Editing a nanobody against a ricin-type lectin

The target is a ricin-type beta-trefoil lectin protein from Actinoplanes: MIVQRHWWNGSSTARFRRDVYIRSDGFQWDVLVQIGGTAGRYRVQECPGRGSALIVADAWRGSNEDWQELEPQAAAG

The starting nanobody, numbered sequentially along its chain, is: EVQLVESGGGVVQPGGSLRLSCAASGSTFSRGAMAWYRQAPGKQRELVALIDYKGISDSADSVKGRFTISRVNAKDTVYLQMNSLRPEDTALYYCYMITNVNNDFLAYWGQGTLVTVSS

Predicted structure:
């Protein structure tokens, strides 16, 4: 899976950092959300396509944060 | 705590129609995305359709043109209109919600409602 889109909440403090990723290999899509950066906890939602992944990523970002989009990077591990 | 309660399942002949409903309670519904999943006997649970709070939706290829997801935010309810039903649509249909509360990524499942398509 390759990261297609990546947002973060702008917190450099790991405890408060939140990341949302859309990932794909061209056939399968998922959304990975991360708490506490790459060493932290995560949740993954499999998606049937890009449209579903966009819906999931928007829902998990919510409306209560200033989410910033970053250039795509390797999927958070 | 959010609770999701499905209804509208039943037995229907091939080519028939059903409308499933899912009522959300406990927490705010308005910002979450809602989905329907289904699980047929011996198979993995699969996403059927998904809708965000603005009404933007997507669905699995296997049901495109036959199933329509919708939501009425004032009623905290999501619907699945199922038309042109086929025997392979027989499954337990689950309501699913994802949301963000206080920077927590949350997901909730309903108990399921059974749809049987049989002649």
């Amino acid at each position: 899976m390759i990261v297609q889109r990546h947002w973060w909440n702008g917190s450099s403090t790991a405890r408060f950092r939140r990341d949302v990723y859309i990932r794909s290999d061209g056939f399968q899509w998922d959304v990975l959300v991360q708490i506490g950066g790459t060493a932290g906890r995560y949740r993954v939602q499999e998606c049937p396509g890009r449209g579903s992944a966009l819906i999931v990523a928007d829902a998990w970002r919510g409306s209560n944060e200033d989410w910033q989009e970053l250039e795509p990077q390797a999927a958070a591990g | 705590e959010v609770q999701l309660v499905e209804s509208g399942g039943g037995v229907v002949q091939p080519g028939g129609s059903l409308r499933l409903s899912c009522a959300a309670s406990g927490s705010t519904f308005s910002r979450g995305a809602m989905a329907w999943y289904r699980q047929a006997p011996g198979k993995q649970r699969e996403l059927v359709a998904l809708i965000d709070y603005k009404g933007i939706s997507d669905s699995a290829d296997s049901v495109k043109g036959r199933f329509t997801i919708s939501r009425v935010n004032a009623k905290d309810t999501v619907y699945l209109q199922m038309n042109s039903l086929r025997p392979e649509d027989t499954a337990l249909y689950y309501c699913y919600m994802i949301t963000n509360v206080n920077n927590d990524f949350l997901a909730y499942w309903g108990q399921g409602t059974l749809v049987t398509v049989s002649s």

All structures and effects on binding here are computed predictions, not measurements.

Problem 1. In the binder's CDR1 loop, Arg31 hydrogen-bonds to target Ser63 and Ala33 grazes target Ile55 and Ala59. Tyr96 in CDR3 hydrogen-bonds to target Gln45. Going by predictions, would I regret ordering Arg31→Pro, Ala33→Glu and Tyr96→Val?

Solution. Probably; predicted binding gets far worse, and no reliable pose emerges. Proline's rigidity, a charge beside nonpolar residues or the lost hydrogen bonds could each be responsible. The starting sequence remains the best design so far.

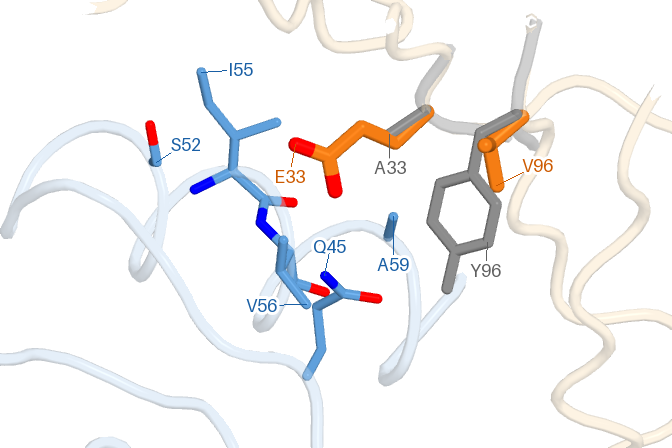
Ala33→Glu and Tyr96→Val, overlaid on the earlier pose near target Gln45 and Ile55, with old side chains gray, new ones orange and target residues blue. In every panel, a dashed line is a polar contact in that particular model; some don't hold up in repeat predictions, and the text doesn't count them.

Problem 2. Binder Ile56 in CDR2 rests against target Ile55. Phe105 in CDR3 nestles among target Arg18, Val20, Val33, Ile35, Trp60 and Trp67. Hypothetically, would Ile56→Trp with Phe105→Leu make predicted binding worse or better?

Solution. Much worse, with no trustworthy pose. Tryptophan adds bulk and leucine removes some, but this round cannot separate their effects.

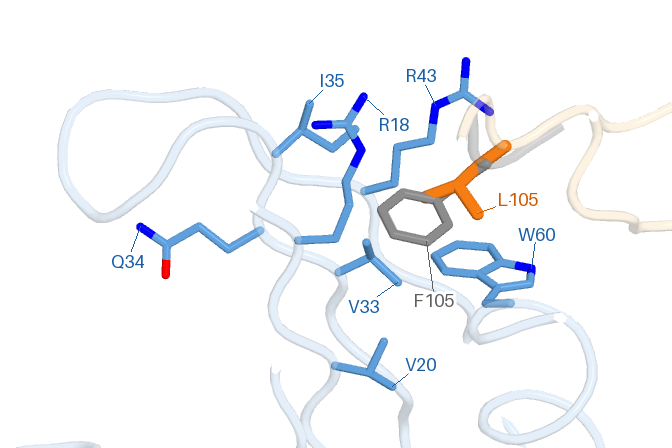
Phe105→Leu near target Val33, Ile35 and Trp60.

Problem 3. In CDR3, Ile98 lies against the target's helical Val56, Ala59 and Trp60, and Leu106 brushes that tryptophan. Would the variant with Ile98→Val and Leu106→Gln be expected to bind less well than the best design so far?

Solution. Yes, weaker binding is predicted, and the pose is uncertain. Both edits reduce nonpolar surface near target Trp60, a plausible cause.

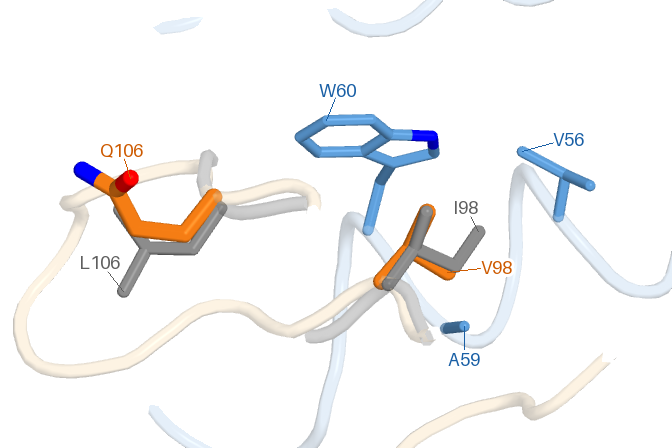
Ile98→Val and Leu106→Gln near target Val56, Ala59 and Trp60.

Problem 4. Binder Arg31 hydrogen-bonds to target Ser63, binder Asp58 (CDR2) to target Ser52, and binder Asn100 (CDR3) to the backbone of target Trp60. Do Arg31→Thr, Asp58→Leu and Asn100→Ile together tend to improve or spoil predicted binding?

Solution. They spoil it badly, leaving no dependable pose. Leucine and isoleucine side chains cannot hydrogen-bond, which may explain the loss.

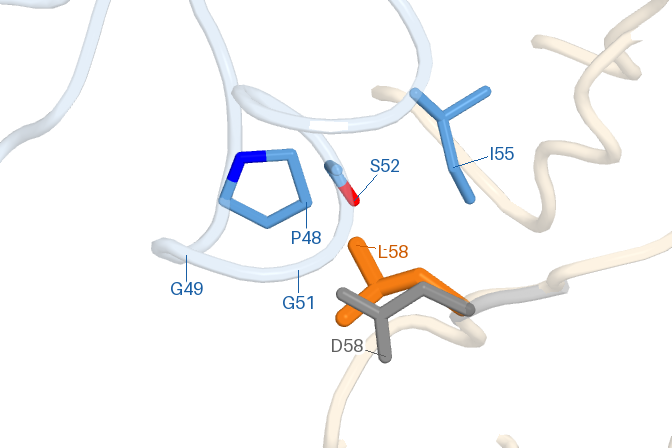
Asp58→Leu, overlaid on the earlier pose near target Gly51 and Ser52.

Problem 5. Binder Ile98 covers target Val56, Ala59 and Trp60, while Asn103 in CDR3 hydrogen-bonds to target Arg18 and Glu65. Would Ile98→Phe with Asn103→Glu strengthen the modelled grip?

Solution. No, it stays roughly where it was, and neither edit is kept. Phe98 additionally reaches target Gln45, while Glu103 retains only its backbone bond to target Arg18. Gains and losses may cancel.

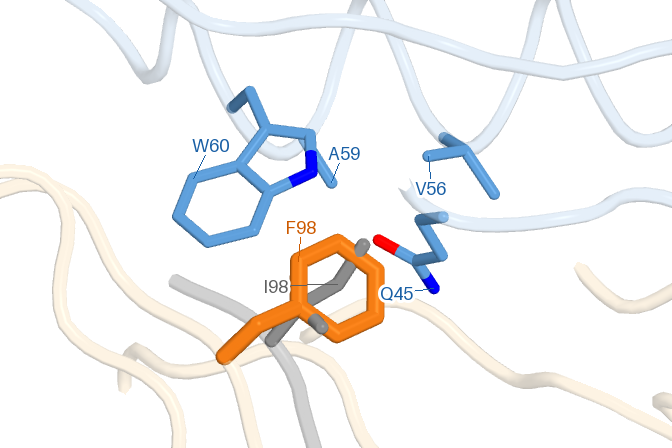
Ile98→Phe near target Gln45, Val56, Ala59 and Trp60.

Problem 6. Binder Arg31 bonds to target Ser63, Ile98 meets the target helix, and Ala107 in CDR3 just reaches target Arg43. Would the predictions make me regret ordering Arg31→Leu, Ile98→Phe and Ala107→Gln?

Solution. No, predicted binding improves, and all three edits are kept. Leu31 has no steady contact, Phe98 covers the same helical patch, and Gln107 leans on target Arg43 and hydrogen-bonds to it. Binder Asn100 gains target Arg61, while binder Tyr96 loses target Gln45. The new polar contacts may help, but no edit earns sole credit.

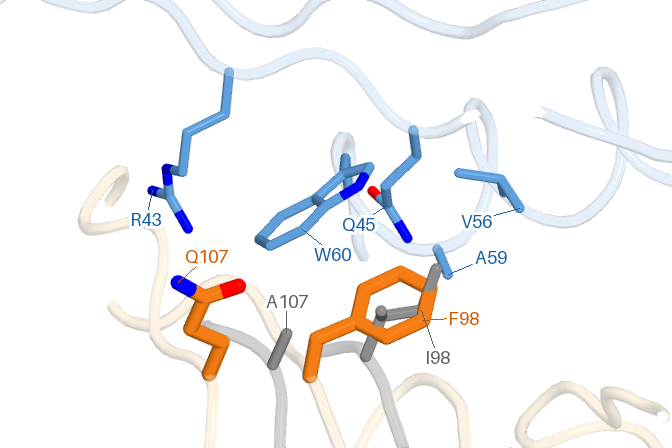
Ile98→Phe and Ala107→Gln near target Arg43, Val56 and Trp60.

Problem 7. Binder Phe98 and Phe105 both touch target Trp60, and Phe105 also meets Val33 and Ile35 on the target's strands. Hypothetically, would Phe98→Ala with Phe105→Asn make predicted binding worse or better?

Solution. Far worse, and no convincing pose remains. Small or polar side chains probably leave this hydrophobic surface poorly covered.

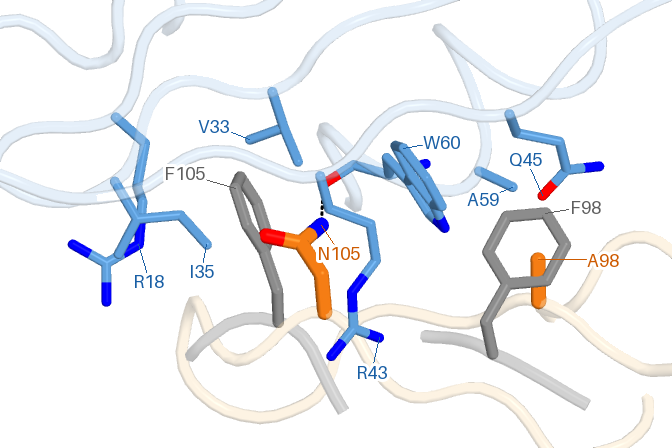
Phe98→Ala and Phe105→Asn near target Val33, Ile35 and Trp60.

Problem 8. Binder Ser59 in CDR2 grazes target Pro48, and Leu106 grazes target Trp60. Asn103 touches target Asn9 and hydrogen-bonds to target Arg18 and Asn64. Would one anticipate a drop in predicted binding from Ser59→Thr, Asn103→Val and Leu106→Ile?

Solution. Yes, weaker binding is predicted. Thr59 has no steady contact and Ile106 still skims target Trp60. Val103 holds target Arg18 but loses both asparagines, so the missing amide may contribute.

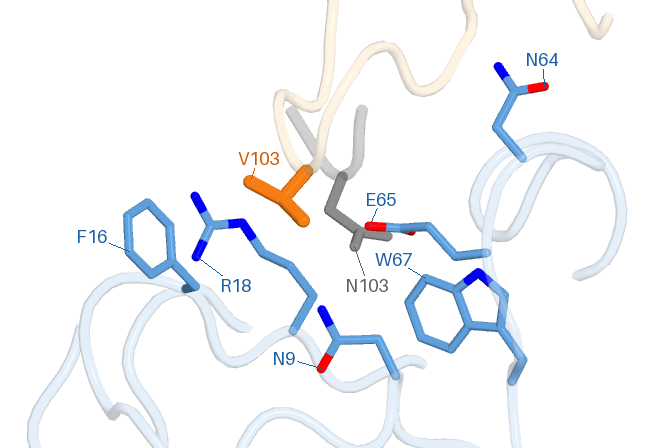
Asn103→Val near target Asn9, Arg18 and Asn64.

Problem 9. Binder Phe105 sits among target Arg18, Val33, Ile35, Trp60 and Trp67. Does Phe105→Pro tend to improve or spoil predicted binding?

Solution. It spoils it severely, and the binder cannot be placed with confidence. Proline is probably too short to fill this pocket, and may distort the loop.

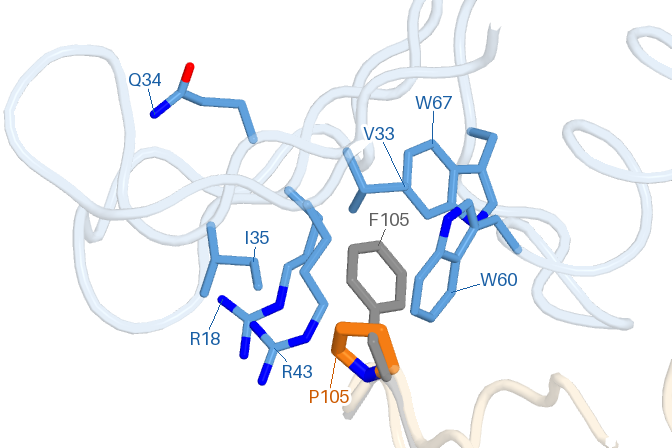
Phe105→Pro near target Val33, Ile35, Trp60 and Trp67.

Problem 10. Binder Ser57 in CDR2 brushes target Ile55, Asn103 contacts target Asn9, Arg18 and Asn64, and Leu106 brushes target Trp60. Would Ser57→Asn, Asn103→Thr and Leu106→Asn strengthen the modelled grip?

Solution. No, it weakens greatly. Asn57 stays marginal, Thr103 bonds through its backbone to target Arg18 and Glu65, and Asn106 has no steady contact. Binder Phe98 also loses target Val56, so a less snug CDR3 is one possible cause.

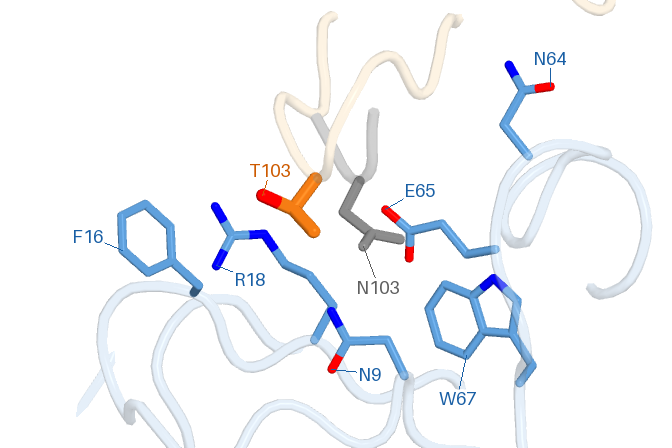
Asn103→Thr near target Asn9, Arg18 and Glu65.

Problem 11. Binder Asn100 hydrogen-bonds to the backbone of target Trp60 and Arg61. On predicted binding, would I regret ordering Asn100→Met?

Solution. Probably; it gets far worse, with no credible pose. Methionine, like the earlier isoleucine, lacks the amide that seems to fasten the loop to the target's helical backbone.

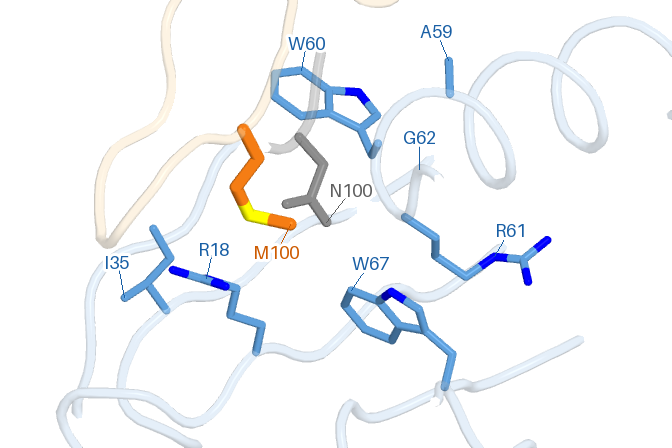
Asn100→Met near target Ala59, Trp60 and Arg61.

Problem 12. Binder Gln107 rests on target Arg43 and hydrogen-bonds to it. Hypothetically, would Gln107→Leu make predicted binding worse or better?

Solution. Worse. Leu107 lies against target Arg43 and Trp60 but cannot form the hydrogen bond. A polar side chain apparently suits the arginine better.

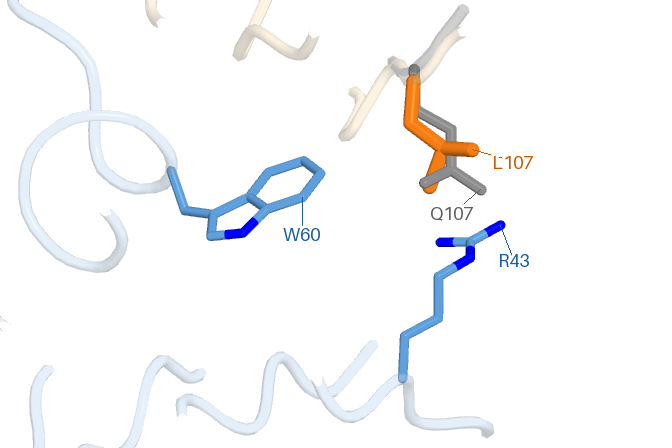
Gln107→Leu near target Arg43 and Trp60.

Problem 13. Binder Leu50 in CDR2 presses against target Ser52 and Ile55. Would the Leu50→Ser variant be expected to bind less well than the best design so far?

Solution. Yes, much weaker binding is predicted, and the pose is unresolved. Small, polar serine likely cannot replace leucine's hydrophobic contact with the helix.

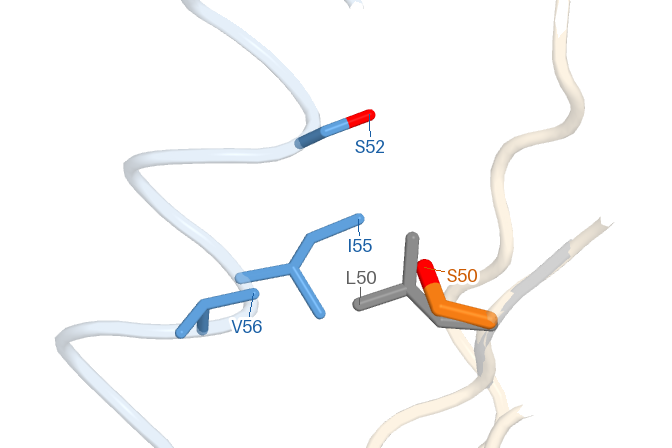
Leu50→Ser, overlaid on the earlier pose near target Ser52, Ile55 and Val56.

Problem 14. Binder Asp52 in CDR2 touches target Ile55 and lies near target Asp58, which is also negative. Binder Phe105 occupies the pocket by target Val33, Ile35 and Trp60. Does Asp52→Ser with Phe105→Leu tend to improve or spoil predicted binding?

Solution. It improves it, and both edits are kept. Binder Ser52 only grazes target Ile55, and Leu105 retains those three pocket contacts while giving up target Arg18 and Trp67. Relief of charge repulsion is a plausible reason, though neither edit is tested alone. Leucine can evidently be accommodated, which casts suspicion on Ile56→Trp in round 2.

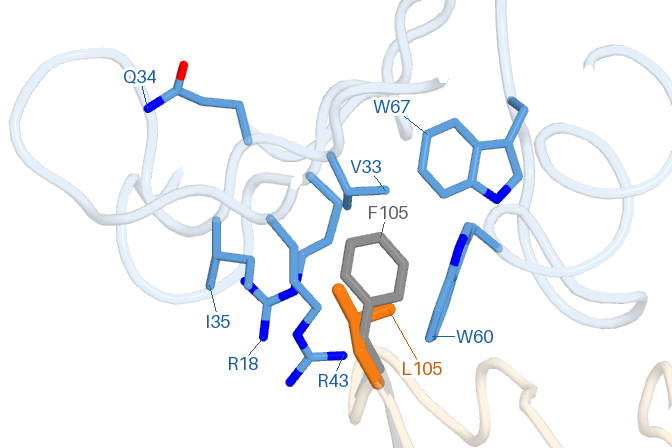
Phe105→Leu near target Val33, Ile35 and Trp60.

Problem 15. Binder Phe98 covers target Val56, Ala59 and Trp60, Asn103 now hydrogen-bonds to target Asn9, Phe16 and Arg18, and Leu106 skims target Trp60. Would Phe98→Thr, Asn103→Gly and Leu106→Ile strengthen the modelled grip?

Solution. No, it weakens. Thr98 trades the packing for a hydrogen bond to target Trp60, Gly103 keeps only the backbone bond to target Arg18, and Ile106 has no steady contact. The new bond probably cannot repay these losses.

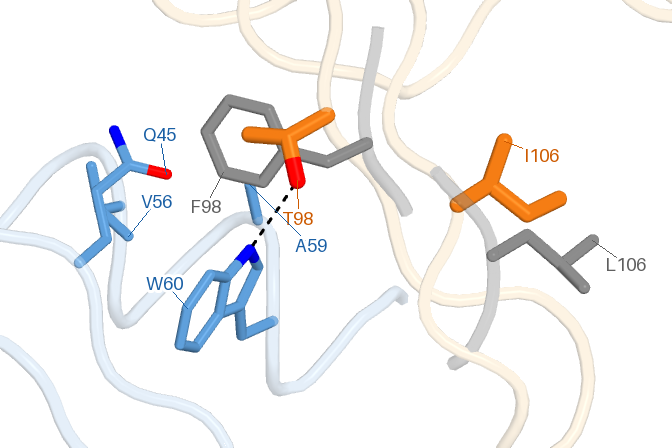
Phe98→Thr and Leu106→Ile near target Val56, Ala59 and Trp60.

Problem 16. Binder Ile51 in CDR2 makes only glancing contact with target Ile55. Going by predictions, would I regret ordering Ile51→Phe?

Solution. Probably; predicted binding gets far worse. Phe51 has no steady target contact, and binder Lys54 even gains a salt bridge to target Asp58. The contacts do not explain the drop, though the ring might disturb the binder's own packing.

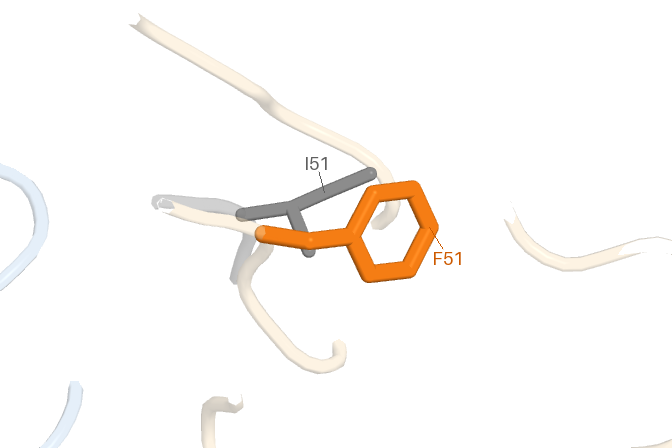
Ile51→Phe, with no target residue close enough to draw.

Problem 17. Binder Leu106 lies at the fringe of target Trp60. Hypothetically, would Leu106→Asn alone make predicted binding worse or better?

Solution. Much worse. Asn106 lightly touches target Arg43 and Trp60, so the contacts offer little explanation. Leucine may support the shape of CDR3, and this edit could also account for round 10.

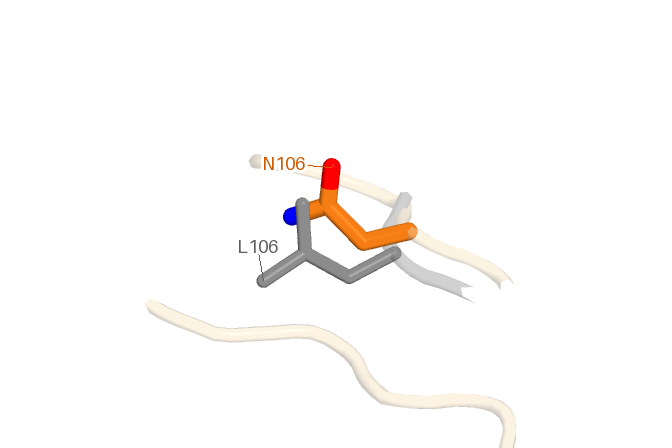
Leu106→Asn, with no target residue near enough to show.

Problem 18. Binder Gln107 now only brushes target Arg43 and Trp60. Would one anticipate a drop in predicted binding from Gln107→Met?

Solution. Yes, weaker binding is predicted, although Met107 sits more closely against both. As with leucine, polarity may matter more than packing, but glutamine's hydrogen bond is absent in the best design so far, leaving that explanation tentative.

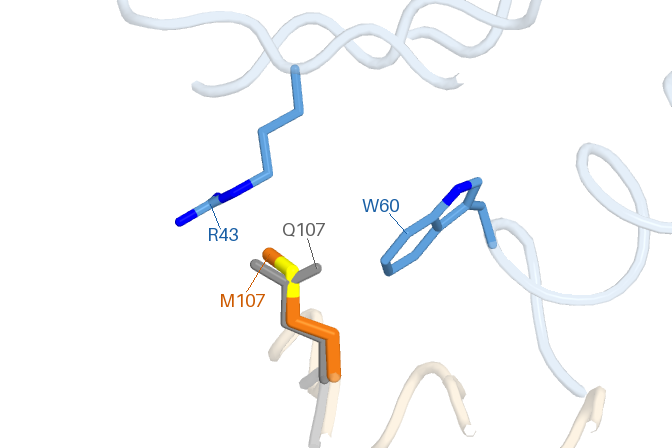
Gln107→Met near target Arg43 and Trp60.

Problem 19. Binder Thr99 in CDR3 grazes target Ala59 and Trp60. Does Thr99→Gly tend to improve or spoil predicted binding?

Solution. It improves it, and the edit is kept. Gly99 touches the target just as lightly, but neighboring Asn100 gains a backbone-to-backbone hydrogen bond with target Ala59. Glycine's flexibility probably lets the loop settle against the helix.

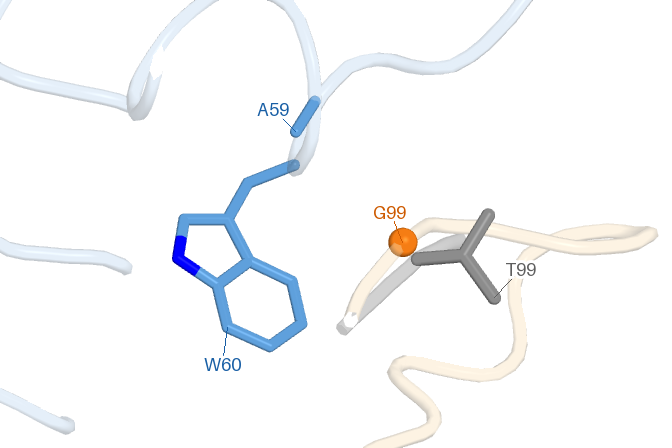
Thr99→Gly near target Ala59 and Trp60.

The best design overall carries Arg31→Leu, Asp52→Ser, Ile98→Phe, Thr99→Gly, Phe105→Leu and Ala107→Gln. It has a confidently modelled interface and is predicted to bind far better than the start.

Its sequence is: EVQLVESGGGVVQPGGSLRLSCAASGSTFSLGAMAWYRQAPGKQRELVALISYKGISDSADSVKGRFTISRVNAKDTVYLQMNSLRPEDTALYYCYMFGNVNNDLLQYWGQGTLVTVSS

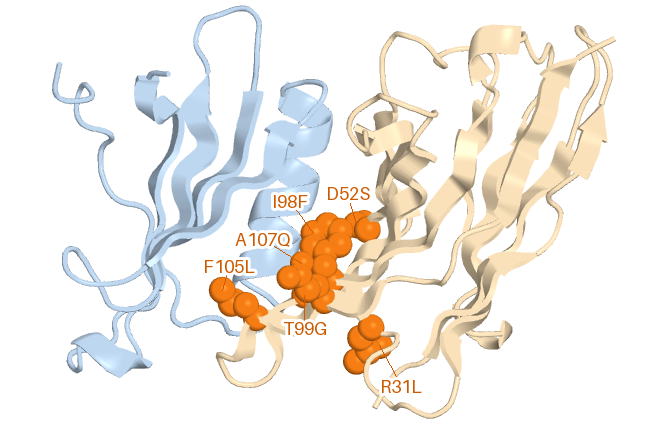
The final complex, with the target pale blue, the binder pale orange and side chains that differ from the start as orange spheres.

The predictions favor hydrophobic side chains at the center of the interface: binder Leu50 and Ile56 against target Ile55, Phe98 over target Val56, Ala59 and Trp60, and leucine or phenylalanine at binder position 105 among target Val33, Ile35 and Trp60.

Around these, they favor polar partners: binder Asp58 for target Ser52, Asn100 for the target's helical backbone, Asn103 for target Asn9, Phe16 and Arg18, and Gln107 near target Arg43. They also prefer glycine at binder position 99 and, less certainly, an uncharged residue at 52. In the framework, binder Tyr37 bonds to target Gln45, and Leu47 and Ala60 meet target Pro48, though these go untested.

The predictions discourage small or polar replacements at binder positions 50, 98 and 105, and nonpolar ones at 100 and 107. They also favor leaving binder Ile51 and Leu106 alone, even though both make little contact with the target.